# Substitutions in a minibinder against a bacterial HEAT repeat protein

The starting design was a 73-residue minibinder that laid a five-stranded sheet across the helices and loops of its target, a bacterial HEAT repeat domain-containing protein. All complexes described here were modeled, and all binding outcomes are predictions drawn from those models rather than measurements.

Target sequence: MRLKEMVMEMLQRGDSEGLEQLVLEQPSAIRYLQGRLWDAEQRVRQNAAEALGSAAATRPELGREILRRALWALNDESATNGAPVLPVIGEIGFHNPEVVAPFVGPMTSYLWDDGLRPGILRALSRIAESAPHLVTEVRAELLEIEHVEDPGEQACLDRLLAVKREGADGV

Starting binder sequence: MNLLKVRAEIFPNDPGGLVLFHFPFRDPDDPKKRWYIRILIRFDDDGSPNIKITLYVKDGDEKKRYVYKINLR

At one end of the interface, binder F11 reached from a loop into a patch formed by target R64, L67, R68, V99 and P102, while binder D14 paired with the two arginines. In the middle, binder L40, R42 and K52 gathered around target W72, and binder H22 and R38 met target S109. At the other end, basic binder residues faced target D113, D114 and E146. Each trial was compared with the current lead, initially this design.

## Trial 1: R42L

The R42L variant was predicted to be a weaker binder than the current lead. Binder R42, on strand 3, had rested against target W72, and leucine kept that contact. Arginine can lay both a long chain and a positive charge against an indole ring, so the shorter, neutral leucine may have made a poorer partner.

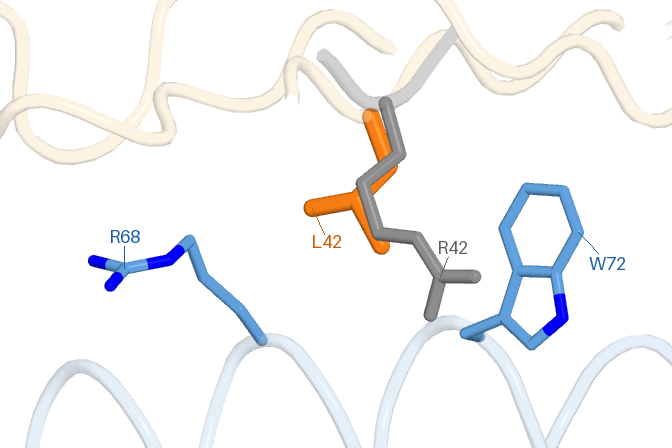
R42L near target R68 and W72, with the old side chain in gray, the new one in orange and target residues in blue. These views use one predicted model apiece and draw its polar contacts as dashes; some don't hold up in repeat predictions, and the text doesn't count them.

## Trial 2: R42G

When R42G was introduced into the current lead, predicted binding was greatly weakened. Glycine left no side chain to meet target W72, and the binder could not be placed with confidence. Lost cover for the tryptophan was a plausible cause, as was glycine's tendency to destabilize a strand.

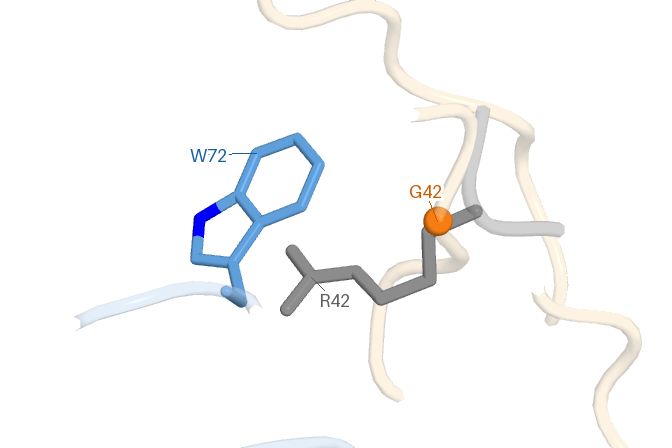
R42G beside target W72.

## Trial 3: F11Y, R26D and R65Q

With F11Y, R26D and R65Q, predicted binding went down sharply, and no reliable complex emerged. F11Y added a hydroxyl to the binder ring lodged near target L67 and V99. R26D, on strand 2, replaced a salt bridge to target E146 with a like charge, and R65Q, on strand 5, removed the charge that had paired with target D113. Both changes seemed ill suited to an acidic surface, but the three effects could not be separated.

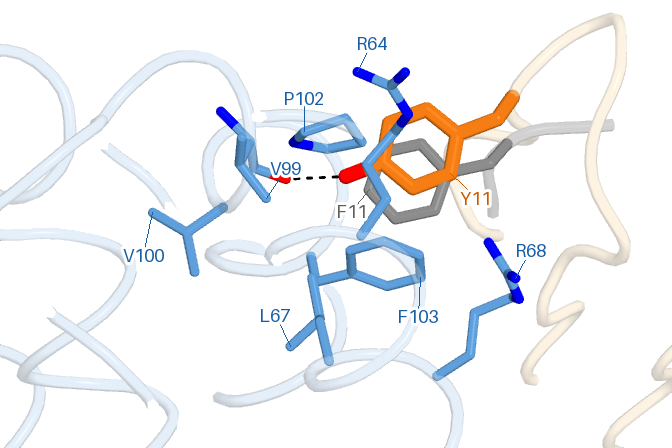
F11Y among target R64, L67, R68, V99, P102 and F103.

## Trial 4: K52Q

Once K52Q was made, binding was expected to be far poorer. Binder K52, on strand 4, had lain against target W72 and N75 and donated hydrogen bonds to their backbone. The variant had no dependable placement on the target. Glutamine offers a shorter nonpolar stretch than lysine and may have fitted less well alongside the tryptophan.

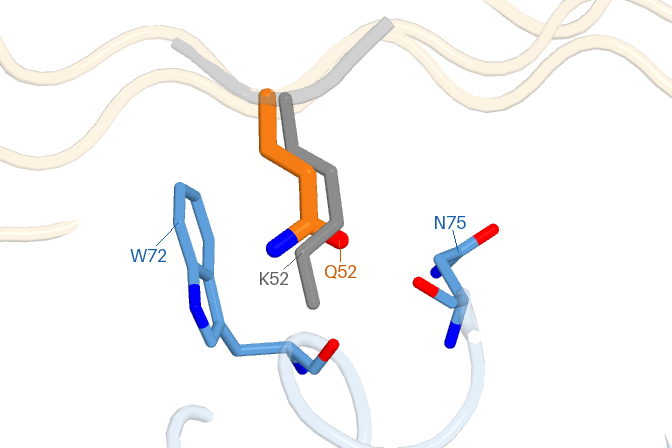
K52Q near target W72 and N75, with the variant laid onto the earlier design's pose.

## Trial 5: L40F

After L40F, the binder was predicted to hold the target far more loosely than the current lead did. Binder L40, on strand 3, had nestled against target W72 and N75, whereas the phenylalanine variant gave no trustworthy binding arrangement. The larger, rigid ring probably crowded a space that leucine already filled.

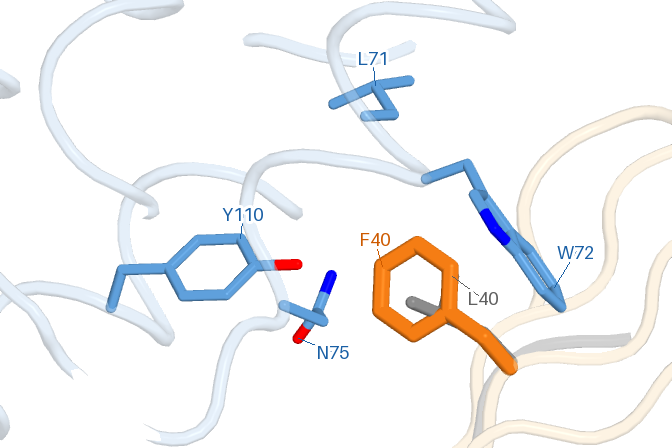
L40F among target L71, W72, N75 and Y110.

## Trial 6: H22F

The H22F variant was predicted to be a stronger binder than the current lead. Binder H22, on strand 2, had touched target S109, and phenylalanine kept that contact while also reaching target W112. A nonpolar ring plausibly suited the tryptophan better than the smaller, polar imidazole. Elsewhere, binder I10 gained contact with target P102, and binder R38 lost its hydrogen bond to target N75. H22F was carried forward.

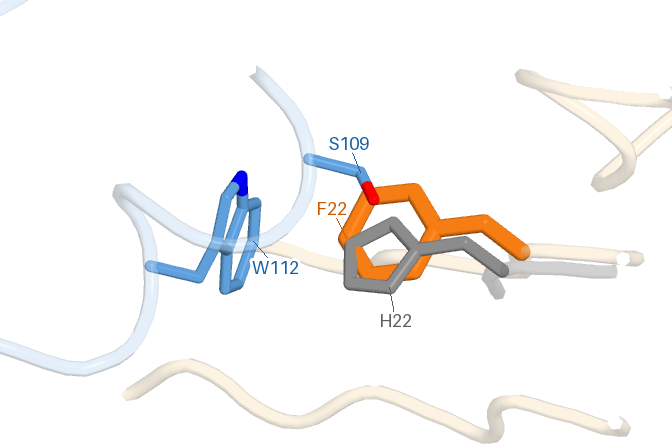
H22F beside target S109 and W112.

## Trial 7: D14K, R38Y and R65K

When D14K, R38Y and R65K were introduced, predicted binding was severely weakened. Binder D14 had formed salt bridges with target R64 and R68, whereas lysine, probably repelled by them, made no lasting contact. On strand 3, binder Y38 met target S109 and Y110 but lacked the arginine's salt bridge to D113. Binder K65 kept its own bridge to D113 and added a hydrogen bond to the backbone of target D76.

The binder shifted, and its V6 and A8 left target P106. The charge reversal at position 14 was a likely contributor, although it was not tested alone.

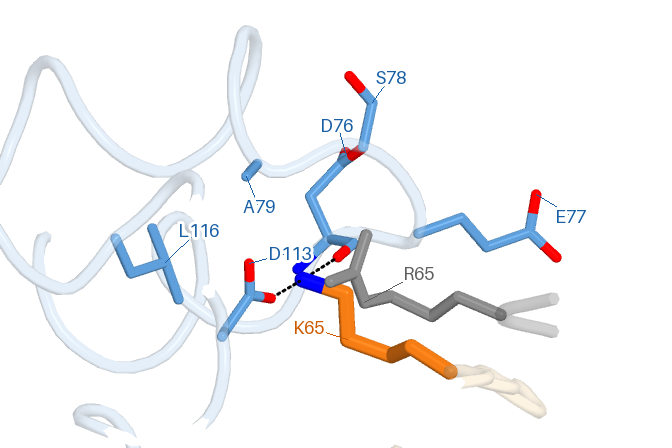
R65K near target D76, E77, S78, A79 and D113.

## Trial 8: F11Y

With F11Y alone, predicted binding fell steeply. Binder F11 had been seated against target R64, L67, R68 and V99, but tyrosine found no stable contact. Binder V6 and A8 also lost target P106. A hydroxyl is costly to bury without a hydrogen-bonding partner, and it may have failed to find one in this sequence context.

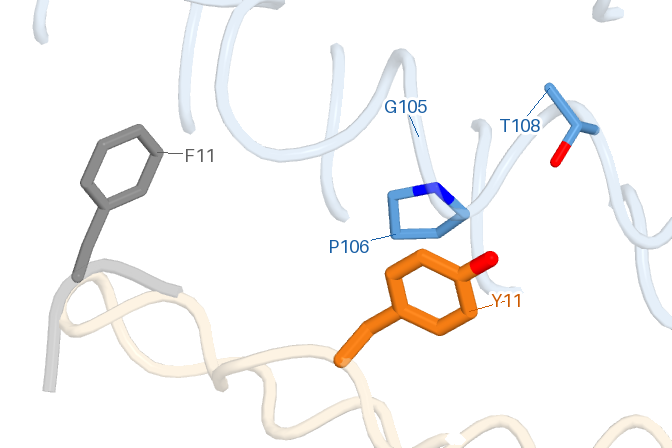
F11Y with target G105, P106 and T108, the old binder laid onto the new pose.

## Trial 9: R38N

Once R38N was made, binding was expected to be poorer. Binder R38 had hydrogen-bonded to the backbone of target S109, leaned on Y110 and paired with D113. Asparagine exchanged all this for a hydrogen bond to target N75, and contacts around target P102 and P106 rearranged. The short, neutral side chain apparently could not span the same site.

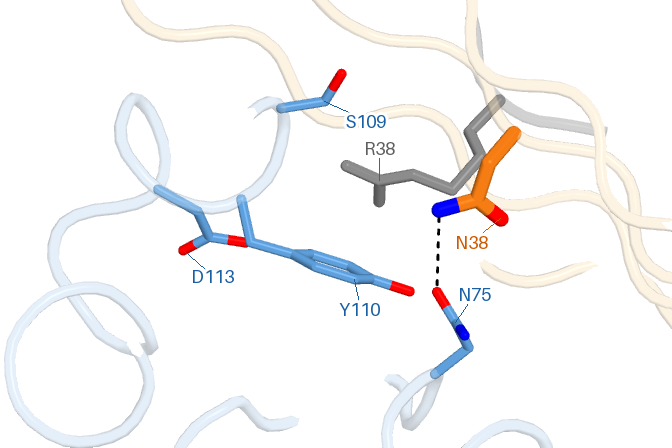
R38N among target N75, S109, Y110 and D113.

## Trial 10: F11Y, K52M and R65K

After F11Y, K52M and R65K, the binder was predicted to hold the target more tightly than the current lead did. Binder Y11 gave up the phenylalanine's contacts with target L67 and R68, but sat against R64, V99 and P102 and hydrogen-bonded to the backbone of E98 and V99. Binder M52 lost the lysine's backbone hydrogen bonds, yet stayed against target W72 and N75 and reached D76. Binder K65 kept the salt bridge to target D113 and lay against S78 instead of E77. Binder K69 also gained a salt bridge to target D76.

The tyrosine's hydrogen-bonding partners may explain why it was accommodated here but not in trial 8. Methionine, unlike glutamine, offered a long nonpolar surface to W72. No substitution could be credited individually, and all three were carried forward.

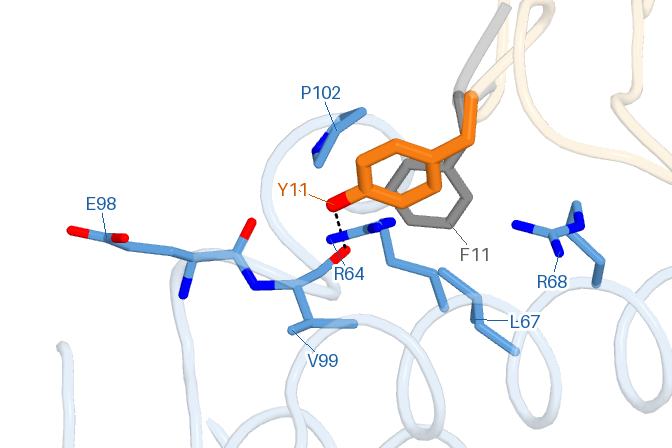
F11Y among target R64, L67, R68, E98, V99 and P102.

## Trial 11: G17R, R26Q and Y56F

The G17R, R26Q and Y56F variant was predicted to be a weaker binder than the current lead. Binder G17, on strand 2, had only grazed target R68, and arginine there made no persistent contact. Binder R26 had by now been resting on target W112, a contact that glutamine lost. Position 56, on strand 4, remained marginal with either ring. Binder Y11 also lost its hydrogen bond to target E98, suggesting that the effects spread beyond the substituted sites.

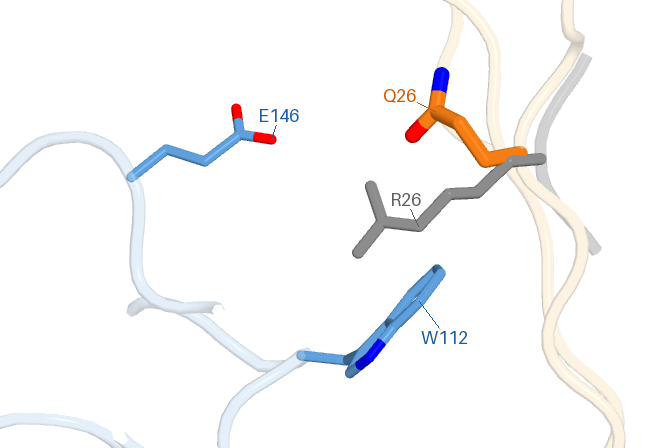
R26Q near target W112 and E146.

## Trial 12: Y11F, R38K and R42M

When Y11F, R38K and R42M were introduced, predicted binding was greatly weakened. Binder F11 lacked the tyrosine's hydrogen bonds and moved from its site to target F103. Binder K38 still engaged target S109 and Y110, and binder M42 touched R68 as well as W72. The binder as a whole shifted, with V6 and A8 leaving target P106. Loss of the loop's anchor may have contributed, but the other substitutions could not be excluded.

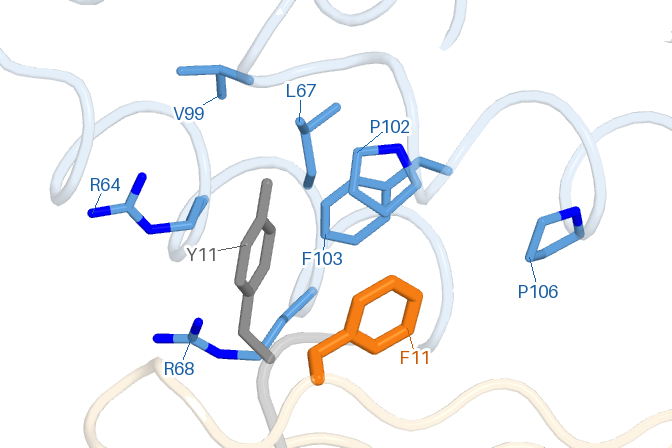
Y11F among target R64, L67, R68, V99, P102, F103 and P106.

## Trial 13: F22H, K65M and K69H

With F22H, K65M and K69H, predicted binding dropped sharply. Binder H22 hydrogen-bonded to the backbone of target S109 but no longer reached W112. On strand 5, binder M65 touched target A79 and forfeited the salt bridge to D113, while binder H69 replaced the salt bridge to D76 with a hydrogen bond. The loss of an aromatic contact was consistent with trial 6, and removing positive charge beside these aspartates probably added to it.

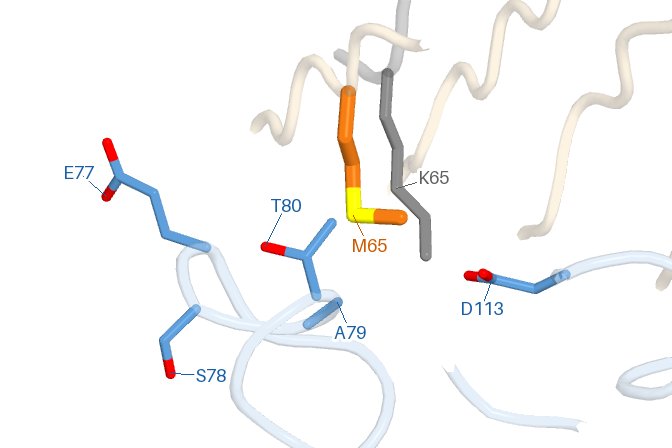
K65M near target E77, S78, A79, T80 and D113.

## Trial 14: L18W, Y36W and R42Y

Once L18W, Y36W and R42Y were made, binding was expected to be much poorer, and the complex could not be modeled with confidence. Binder L18, on strand 2, had fitted against target R68 and L71. On strand 3, binder Y36 had contacted target W112 and hydrogen-bonded to D113, and binder R42 had covered W72. The bulky rings may have crowded the interface, and Y36W also removed a hydroxyl, but the responsible change remained unresolved.

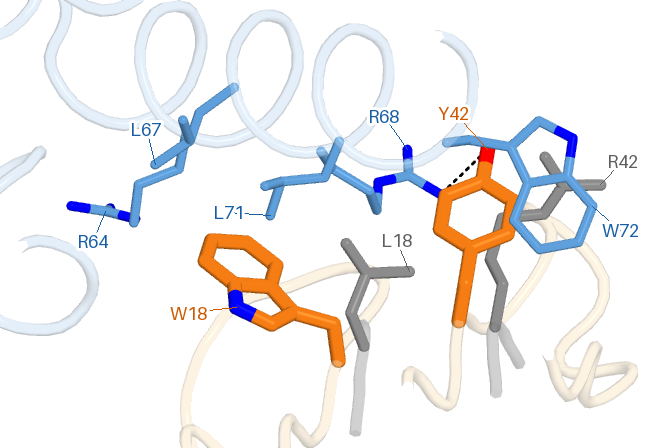
L18W and R42Y near target R64, L67, R68, L71 and W72.

## Trial 15: R34K, R38K and K69F

After R34K, R38K and K69F, the binder was predicted to hold the target far more loosely than the current lead did. Binder R34, on strand 3, had lain on target W112, hydrogen-bonded to its backbone and paired with D114. Lysine sustained none of these contacts despite its matching charge, perhaps because it lacks arginine's flat guanidinium group. Binder K38 again engaged target S109 and Y110, while binder F69 traded the salt bridge to D76 for contact with W72. Binder V6 and A8 also lost target P106, and the decline could not be assigned to one substitution.

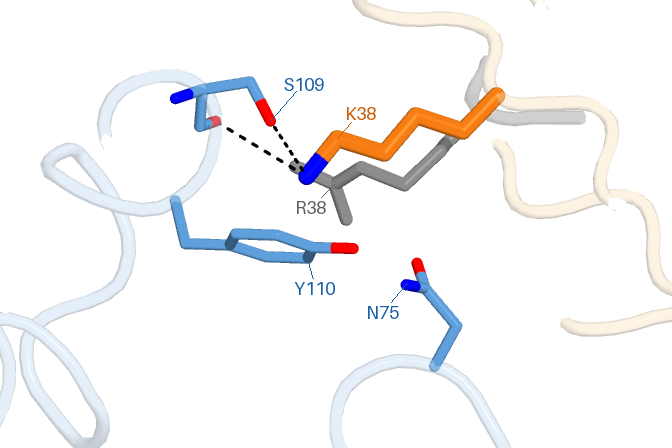
R38K beside target N75, S109 and Y110.

## The final design

The best design overall came from trial 10 and carried F11Y, H22F, K52M and R65K. It was predicted to bind far better than the starting design, with a confidently modeled interface.

Final binder sequence: MNLLKVRAEIYPNDPGGLVLFFFPFRDPDDPKKRWYIRILIRFDDDGSPNIMITLYVKDGDEKKKYVYKINLR

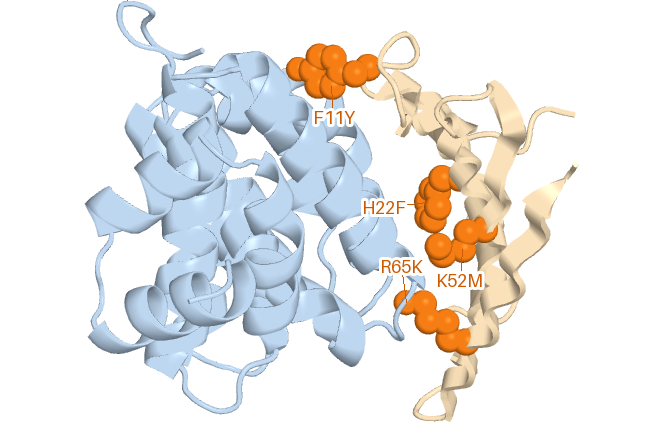
The final complex, with the target in pale blue, the binder in pale orange and the side chains that differ from the start as orange spheres.

## What the predictions favored

The predictions favored a binder that covered both tryptophans at this site. Target W72 was served by leucine at binder position 40, arginine at 42 and a long, flexible side chain at 52, either lysine or, in the best combination, methionine. Target W112 was served by phenylalanine at 22, supported by binder R26, R34 and Y36, with R38 reaching target S109 and Y110 nearby.

Favored designs also matched the target's charges, with binder D14 facing R64 and R68, and basic residues at 34, 58, 63, 65 and 69 facing D76, D113 and D114. Position 11 held an aromatic ring near target V99, although tyrosine was favored only in the company of M52 and K65.

The predictions argued against shortening binder R38 or R42, placing glutamine at 52 or enlarging L40. Combinations that reversed or removed paired charges, or added several bulky rings, also fared poorly, as did those that exchanged interface arginines for lysine at 34 or 38.